# Mutating a nanobody against a peptidase M24 domain-containing protein

The target is a peptidase M24 domain-containing protein from an Atribacteria bacterium.

Target sequence: MVVTCAERYGLIVNLSRLVHFGEIAEELMDKLRAVAKVDASFITNTRPGKKVVDIFQEGIRTYGEVGYPGEWKLHHQGGATGYEARDYIATSKINEVVQPNQAFAWNPSIKGVKSEDTIIVNETENEIITDDPEWPKVEVEYNGEKISRPGILVEG

Starting nanobody, numbered sequentially rather than by an antibody scheme: QVQLQESGGGLVQAGGSLRLSCTVSGRTSSIVRMGWFRQAAGKGREFVAAMELSTDKTYHTDSVKGRFTISKDSAKNTMYLQMNSLKPEDTAVYYCAHSNLYTDDFGVSRFNNWGQGTQVTVSS

The predicted pose of the binder on its target:
Amino acid sequence: MVVTCAERYGLIVNLSRLVHFGEIAEELMDKLRAVAKVDASFITNTRPGKKVVDIFQEGIRTYGEVGYPGEWKLHHQGGATGYEARDYIATSKINEVVQPNQAFAWNPSIKGVKSEDTIIVNETENEIITDDPEWPKVEVEYNGEKISRPGILVEG
Amino acid sequence: QVQLQESGGGLVQAGGSLRLSCTVSGRTSSIVRMGWFRQAAGKGREFVAAMELSTDKTYHTDSVKGRFTISKDSAKNTMYLQMNSLKPEDTAVYYCAHSNLYTDDFGVSRFNNWGQGTQVTVSS
């Protein structure tokens, strides 16, 4: 992973990008849309003052909504990133509240796909600092809002 | 970055046929959809047809369904629009466009870049 930081302390950034060779099966696209919607629920709800445990539990609910209710158990879902002393993973027992200017990397996974970027929680909106505007994207809808997440780059 | 060049437009009698071509160059690995739009004089740009490149799924607006066929030749980096049974109301400037977004929304805002357009005129 490449750390890119405009600050004195350095920021650890996390991302995942998927490459597929050949034609994409519909099952893989269904999984991609599903995991992207879970990711959208995490990112959308990561706002100052929100309890991280509530964000985590909404993500778990969203896994069930998209048809993969047990998949959250197979991998951690991400959490706060950046400064070593403040790194934590979201769990059902986490007792943290989202702070302004905090960095988060959520990484929901369904077998064969995942969705992961690093966000900065700005005062009025989240900034996805690992975004590549030219990377393939998948659009999902969460709570009436259309949100794009990293898709699959197809080679060959 | 990605460059699109349309060709194949012209004047044709009602009931006739034309094949439009869109040649793609530059950084093409991010392209997931290609589409055709058209703009009649005094009107907005409207969706005609699209193709998902990795799945070969095609989509057509209702008014051209059965008459227009979108296809590709990957060896030539070219997308085609075969237009049959042309009607005067098909008269427009036709644009090709590309998108890096997997979506079922064919609005103009969902496409990243556009060609310069090719005129199709269908006389009655």

All structures and binding outcomes here are computed predictions, and none comes from an experiment.

## S30L

S30L, in the binder's CDR1, is evaluated for its effect on binding, and the prediction is favorable. Ser30 hydrogen-bonds to the backbone of target Glu134, whereas leucine rests against that residue. Binder Asn100 now makes a hydrogen bond to the Glu134 backbone, so the mutation may add packing while keeping the backbone satisfied. This variant becomes the current lead.

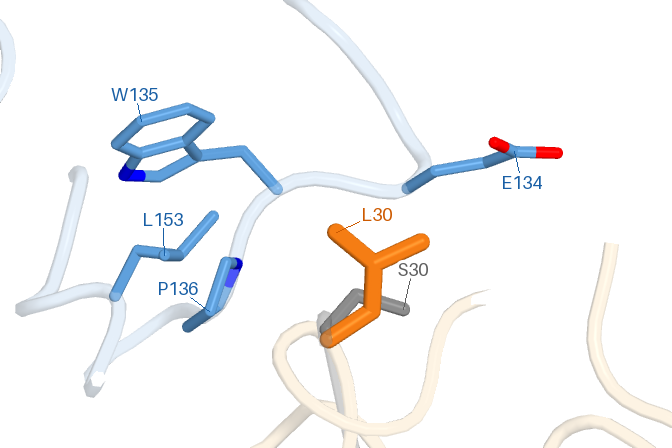
S30L beside target Glu134, Trp135, Pro136 and Leu153, with the old side chain gray, the new one orange and target residues blue. Here and below, any dashes link polar atoms that lie close in one sampled model; only those that persist from model to model count as bonds in the text.

## S109E

With S109E in place, the binder is predicted to match the current lead. Neither serine nor glutamate at this CDR3 position makes a lasting contact with the target, so the added charge appears to find no partner. The mutation is not kept.

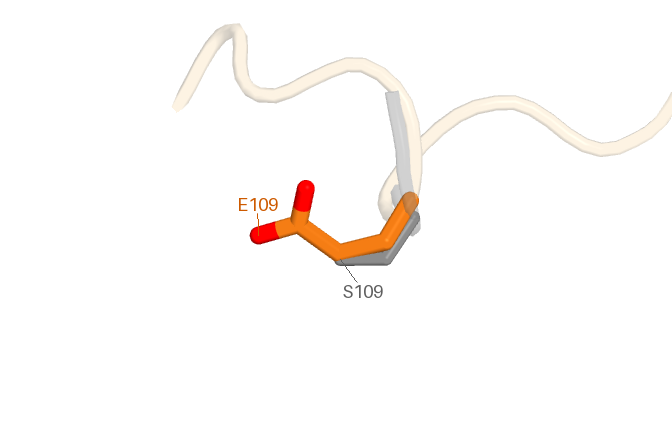
S109E, with no target residue near enough to draw.

## L30F

The L30F variant shows essentially unchanged predicted binding. Phenylalanine keeps the contact with target Glu134 and also reaches Trp135, Pro136 and Leu153, but binder Ser29 loses its own contact with Leu153. Gain and loss may offset each other, and the current lead retains Leu30.

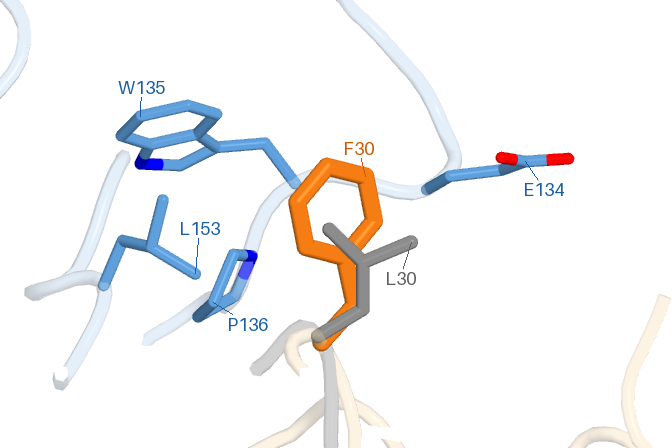
L30F with target Glu134, Trp135, Pro136 and Leu153.

## N100L

Modelling places N100L far below the current lead. Asn100, in the binder's CDR3, hydrogen-bonds to the backbone of the target loop at Pro133, Glu134 and Trp135, while its own backbone pairs with that of target Lys137. Leucine is similar in size but has no polar side-chain group, and the variant cannot be placed reliably on the target. The loss of the amide is the likely cause.

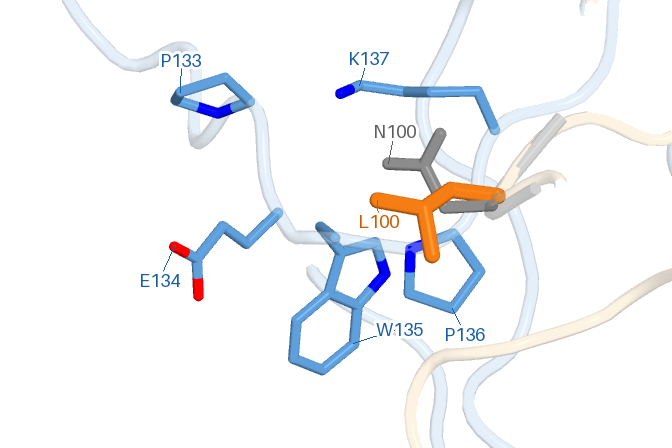
N100L and the target segment from Pro133 to Lys137.

## N100Y

With N100Y, predicted binding weakens sharply. No dependable arrangement of the complex emerges, so the new contacts are unknown. Tyrosine can donate a hydrogen bond, but its hydroxyl lies beyond a bulky ring, probably too far out to serve the target loop as asparagine does.

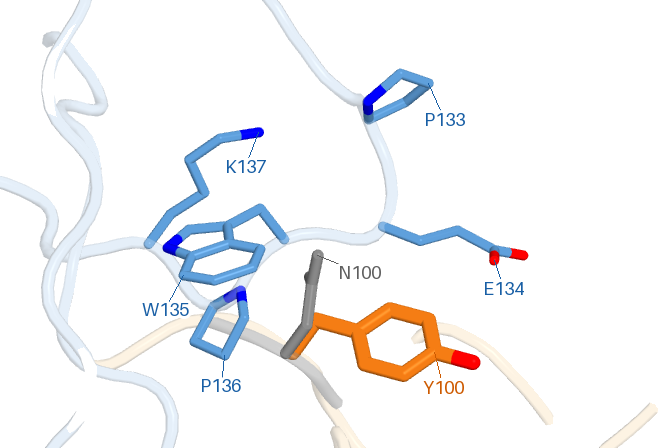
N100Y near target Pro133, Glu134, Trp135, Pro136 and Lys137.

## N100S

For N100S, the computed effect on binding is unfavorable. Serine preserves the backbone pairing with target Lys137 but gives up the hydrogen bonds to Pro133, Glu134 and Trp135, and binder Ser29 leaves target Leu153. The penalty is milder than with leucine or tyrosine, perhaps because serine fits the space even though it cannot reach the loop.

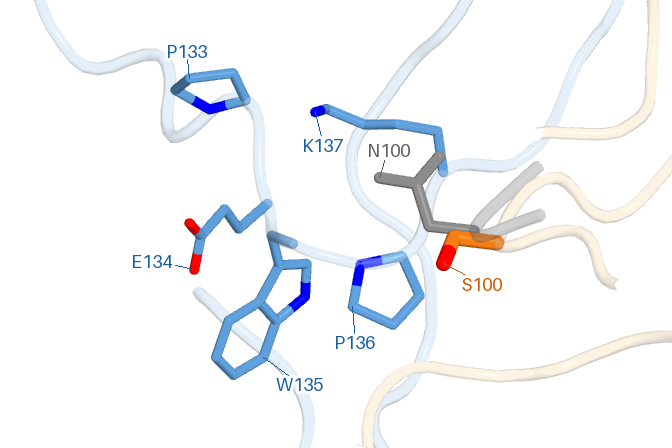
N100S alongside target residues Pro133 through Lys137.

## L101N

With L101N in place, the binder is expected to fall far short of the current lead. Leu101, in CDR3, lies against Lys137, Val138 and Glu139 of a target strand, whereas the asparagine variant has no trustworthy bound structure. Even charged residues such as lysine and glutamate offer nonpolar surface along their carbon chains, which plausibly suits leucine better than an amide.

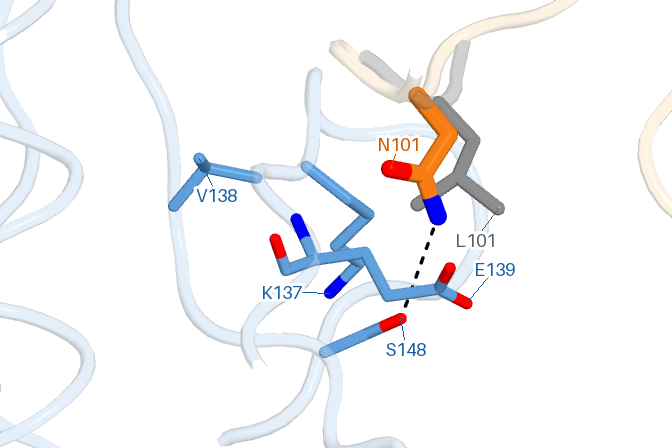
L101N with target Lys137, Val138, Glu139 and Ser148.

## Y102G

The Y102G variant shows greatly reduced binding in the prediction. In the current lead, CDR3 residue Tyr102 sits against Met29 and Arg33 of a target helix and Val138 of the strand, and hydrogen-bonds to Arg33. Its backbone also pairs with target Lys137 and Glu139, much as neighboring strands do in a sheet.

With glycine, the binding mode becomes uncertain. Removing the ring and making the backbone more flexible could both contribute, and this variant does not separate them.

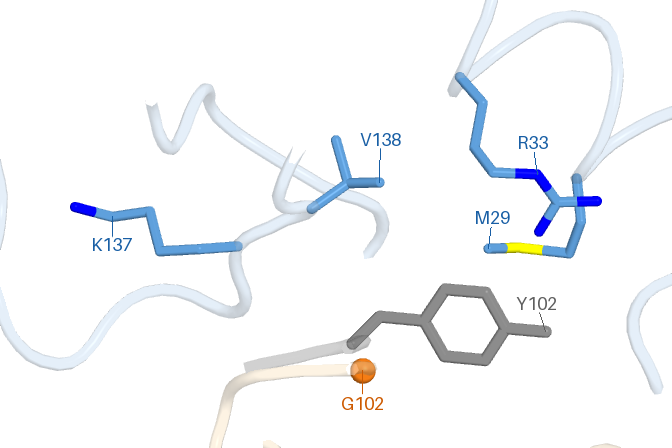
Y102G laid onto the earlier design's pose, with target Met29, Arg33, Lys137 and Val138.

## L101F

The prediction ranks L101F below the current lead. Phenylalanine still touches target Lys137 but lacks leucine's contacts with Val138 and Glu139. A new hydrogen bond from binder Tyr102 to the backbone of target Ile152 does not make up the difference. Hydrophobicity alone seems insufficient here, since the flat ring appears to fit the strand less well than a branched chain.

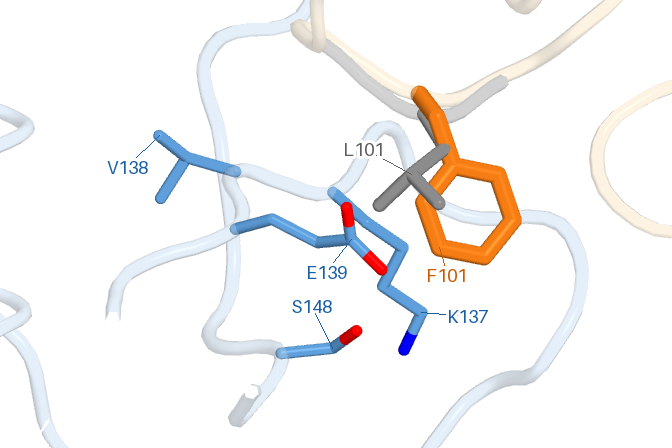
L101F beside target Lys137, Val138, Glu139 and Ser148.

## V108E

With V108E, modelled binding holds steady. Neither side chain at this CDR3 position engages the target consistently, which may explain why a switch from nonpolar to charged matters so little. The current lead keeps Val108.

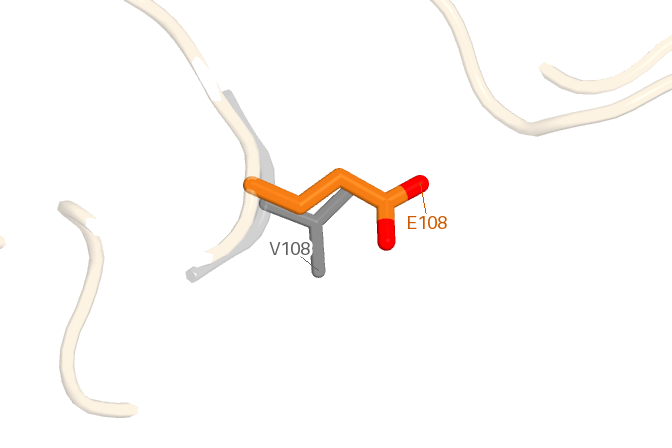
V108E, with no target residue close enough to appear.

## N100Q

The predicted effect of N100Q on binding is strongly unfavorable. Glutamine retains the hydrogen bond to the backbone of target Glu134 and the pairing with Lys137, but loses the bonds to Pro133 and Trp135. Its extra methylene probably carries the amide out of position.

The changes spread, as binder Ser29 and Leu30 lose their packing against target Leu153 and Glu134, respectively. Binder Thr55 now touches target Ile24, and binder Tyr102 bonds to the backbone of target Ile152, but these gains do not compensate.

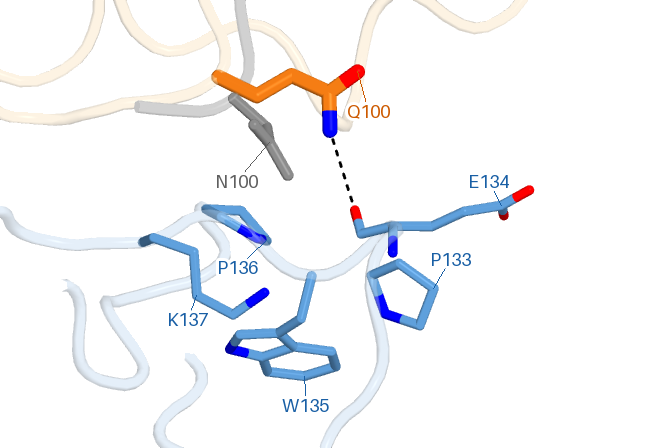
N100Q with target Pro133, Glu134, Trp135, Pro136 and Lys137.

## T103S

Carrying T103S, the binder performs about as well as the current lead in the model. At this CDR3 position, serine both hydrogen-bonds to and lies against target Glu139, just as threonine does. The shared hydroxyl appears sufficient and the methyl group dispensable. With no gain, Thr103 stays.

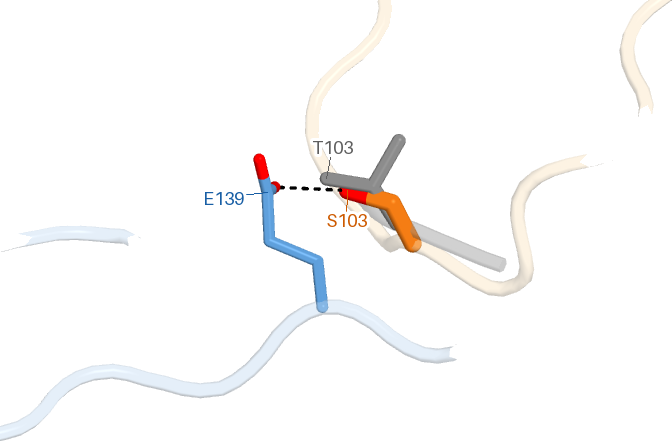
T103S next to target Glu139.

## L101Y

The L101Y variant shows much weaker predicted binding. Like phenylalanine, tyrosine contacts target Lys137 but not Val138 or Glu139. In addition, binder Ser29 parts from target Leu153, and binder Ser54 from target Ile24. These losses in CDR1 and CDR2 suggest that accommodating the hydroxylated ring shifts the nanobody as a whole.

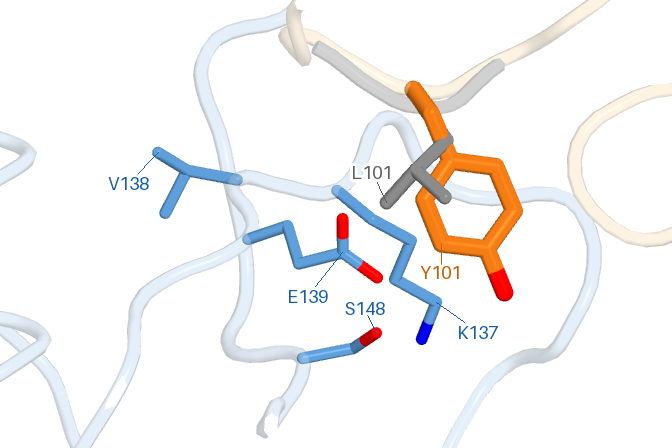
L101Y near target Lys137, Val138, Glu139 and Ser148.

## N100D

Computation puts N100D far below the current lead, and the variant finds no convincing placement on the target. Aspartate has nearly the shape of asparagine, but it is negatively charged and its side chain cannot ordinarily donate hydrogen bonds. The likely inference is that the target loop presents backbone carbonyl oxygens, which need a donor and would repel a carboxylate.

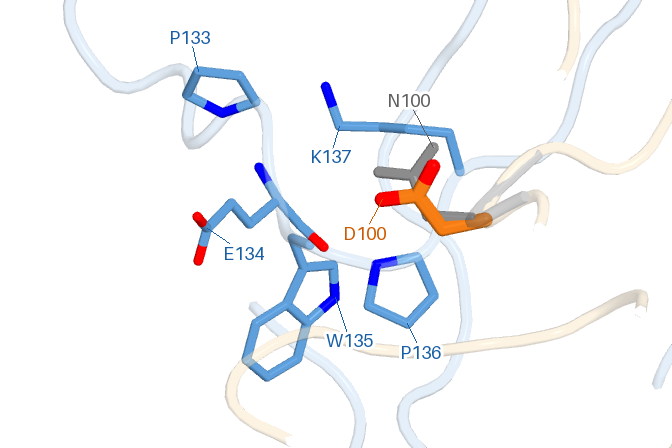
N100D superimposed on the earlier design's pose, with target Pro133 through Lys137.

## N100H

With N100H, binding is expected to weaken greatly. Histidine keeps only the backbone pairing with target Lys137, and binder Ser29 loses touch with target Leu153. Although the ring can donate a hydrogen bond, it makes none to the loop, so a donor apparently needs asparagine's geometry as well. Asn100 remains in the current lead.

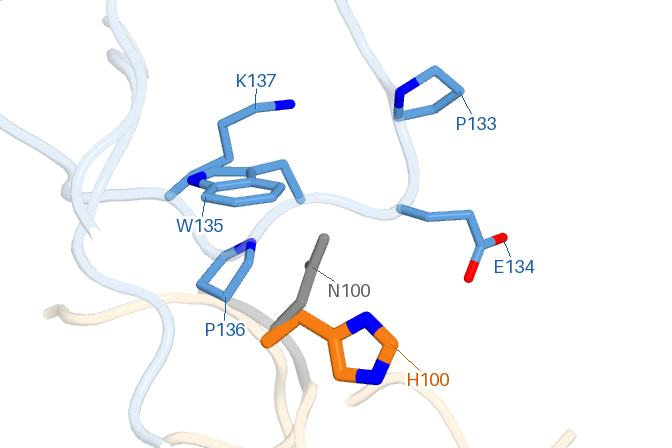
N100H and target residues Pro133 to Lys137.

## L101P

For L101P, the computed verdict is strongly unfavorable. The bound arrangement is too uncertain to interpret. Proline removes the leucine side chain that covers the target strand, and its constrained backbone may also disturb the pairing made by binder Asn100 and Tyr102 on either side. Leu101 is retained.

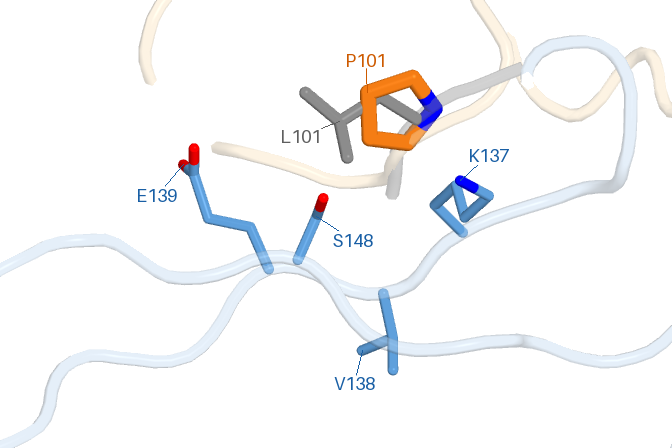
L101P overlaid on the earlier design's pose, with target Lys137, Val138, Glu139 and Ser148.

## F106V

With F106V in place, the binder is predicted to outperform the current lead. Neither residue at this CDR3 position maintains contact with the target, so the contacts do not explain the gain. An effect on the shape of CDR3 is possible but unproven. The variant, carrying S30L and F106V, becomes the current lead.

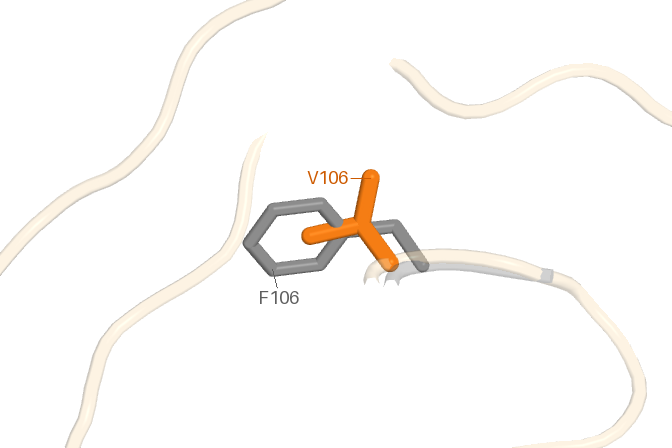
F106V, with no target residue within drawing distance.

## S54W

The S54W variant shows improved predicted binding. In the current lead, CDR2 residue Ser54 pairs its backbone with that of target Ile24 and touches both Ile24 and Val154. Tryptophan keeps the same interactions, so no new partner accounts for the result, though its broad ring may cover these nonpolar side chains more fully. The mutation is carried forward.

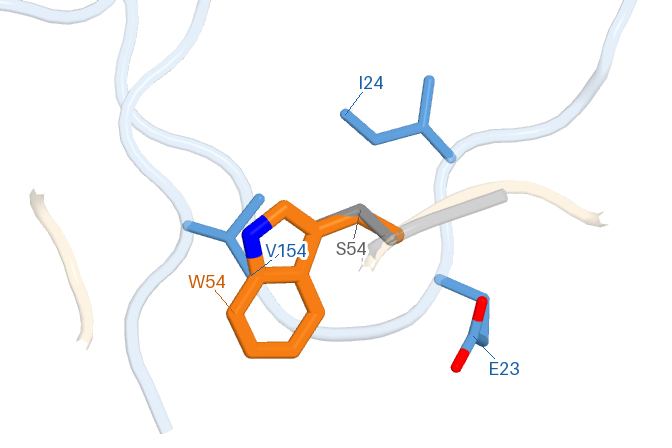
S54W with target Glu23, Ile24 and Val154.

## S30L, S54W and F106V together

The best design overall combines S30L, S54W and F106V. Its predicted binding is far better than that of the starting nanobody, and its interface is modelled with confidence.

Final sequence: QVQLQESGGGLVQAGGSLRLSCTVSGRTSLIVRMGWFRQAAGKGREFVAAMELWTDKTYHTDSVKGRFTISKDSAKNTMYLQMNSLKPEDTAVYYCAHSNLYTDDVGVSRFNNWGQGTQVTVSS

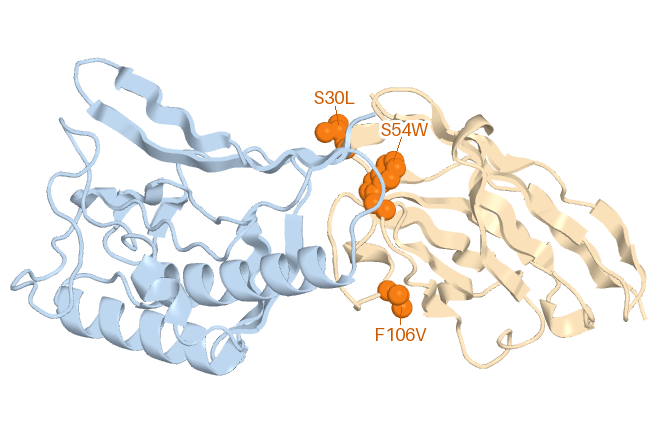
The whole final complex, with the target pale blue, the binder pale orange and the side chains changed by S30L, S54W and F106V as orange spheres.

## What the target asks of a binder

The predictions favor a CDR3 that pairs its backbone with the target strand at Lys137 and Glu139, with binder positions 100 to 102 carrying the interface. Position 100 calls for asparagine, whose short amide bonds to the target backbone from Pro133 to Trp135. Position 101 does best with leucine lying along the strand. Position 102 favors keeping tyrosine between helix and strand, although glycine is the only alternative examined.

Around this core, the predictions favor larger, mostly nonpolar side chains over serine: leucine at binder position 30 against target Glu134, where phenylalanine does about as well, and tryptophan at position 54 against target Ile24 and Val154. Threonine or serine at binder position 103 serves target Glu139. Valine is preferred to phenylalanine at position 106, for no evident interfacial reason, and glutamate at 108 or 109 brings no benefit.

The changes to avoid lie in the binder's core: shorter, longer, acidic, aromatic or nonpolar replacements for Asn100; asparagine, proline or aromatic rings in place of Leu101; and removal of the Tyr102 side chain. Even the close relatives of Asn100, glutamine and aspartate, are predicted to weaken binding greatly.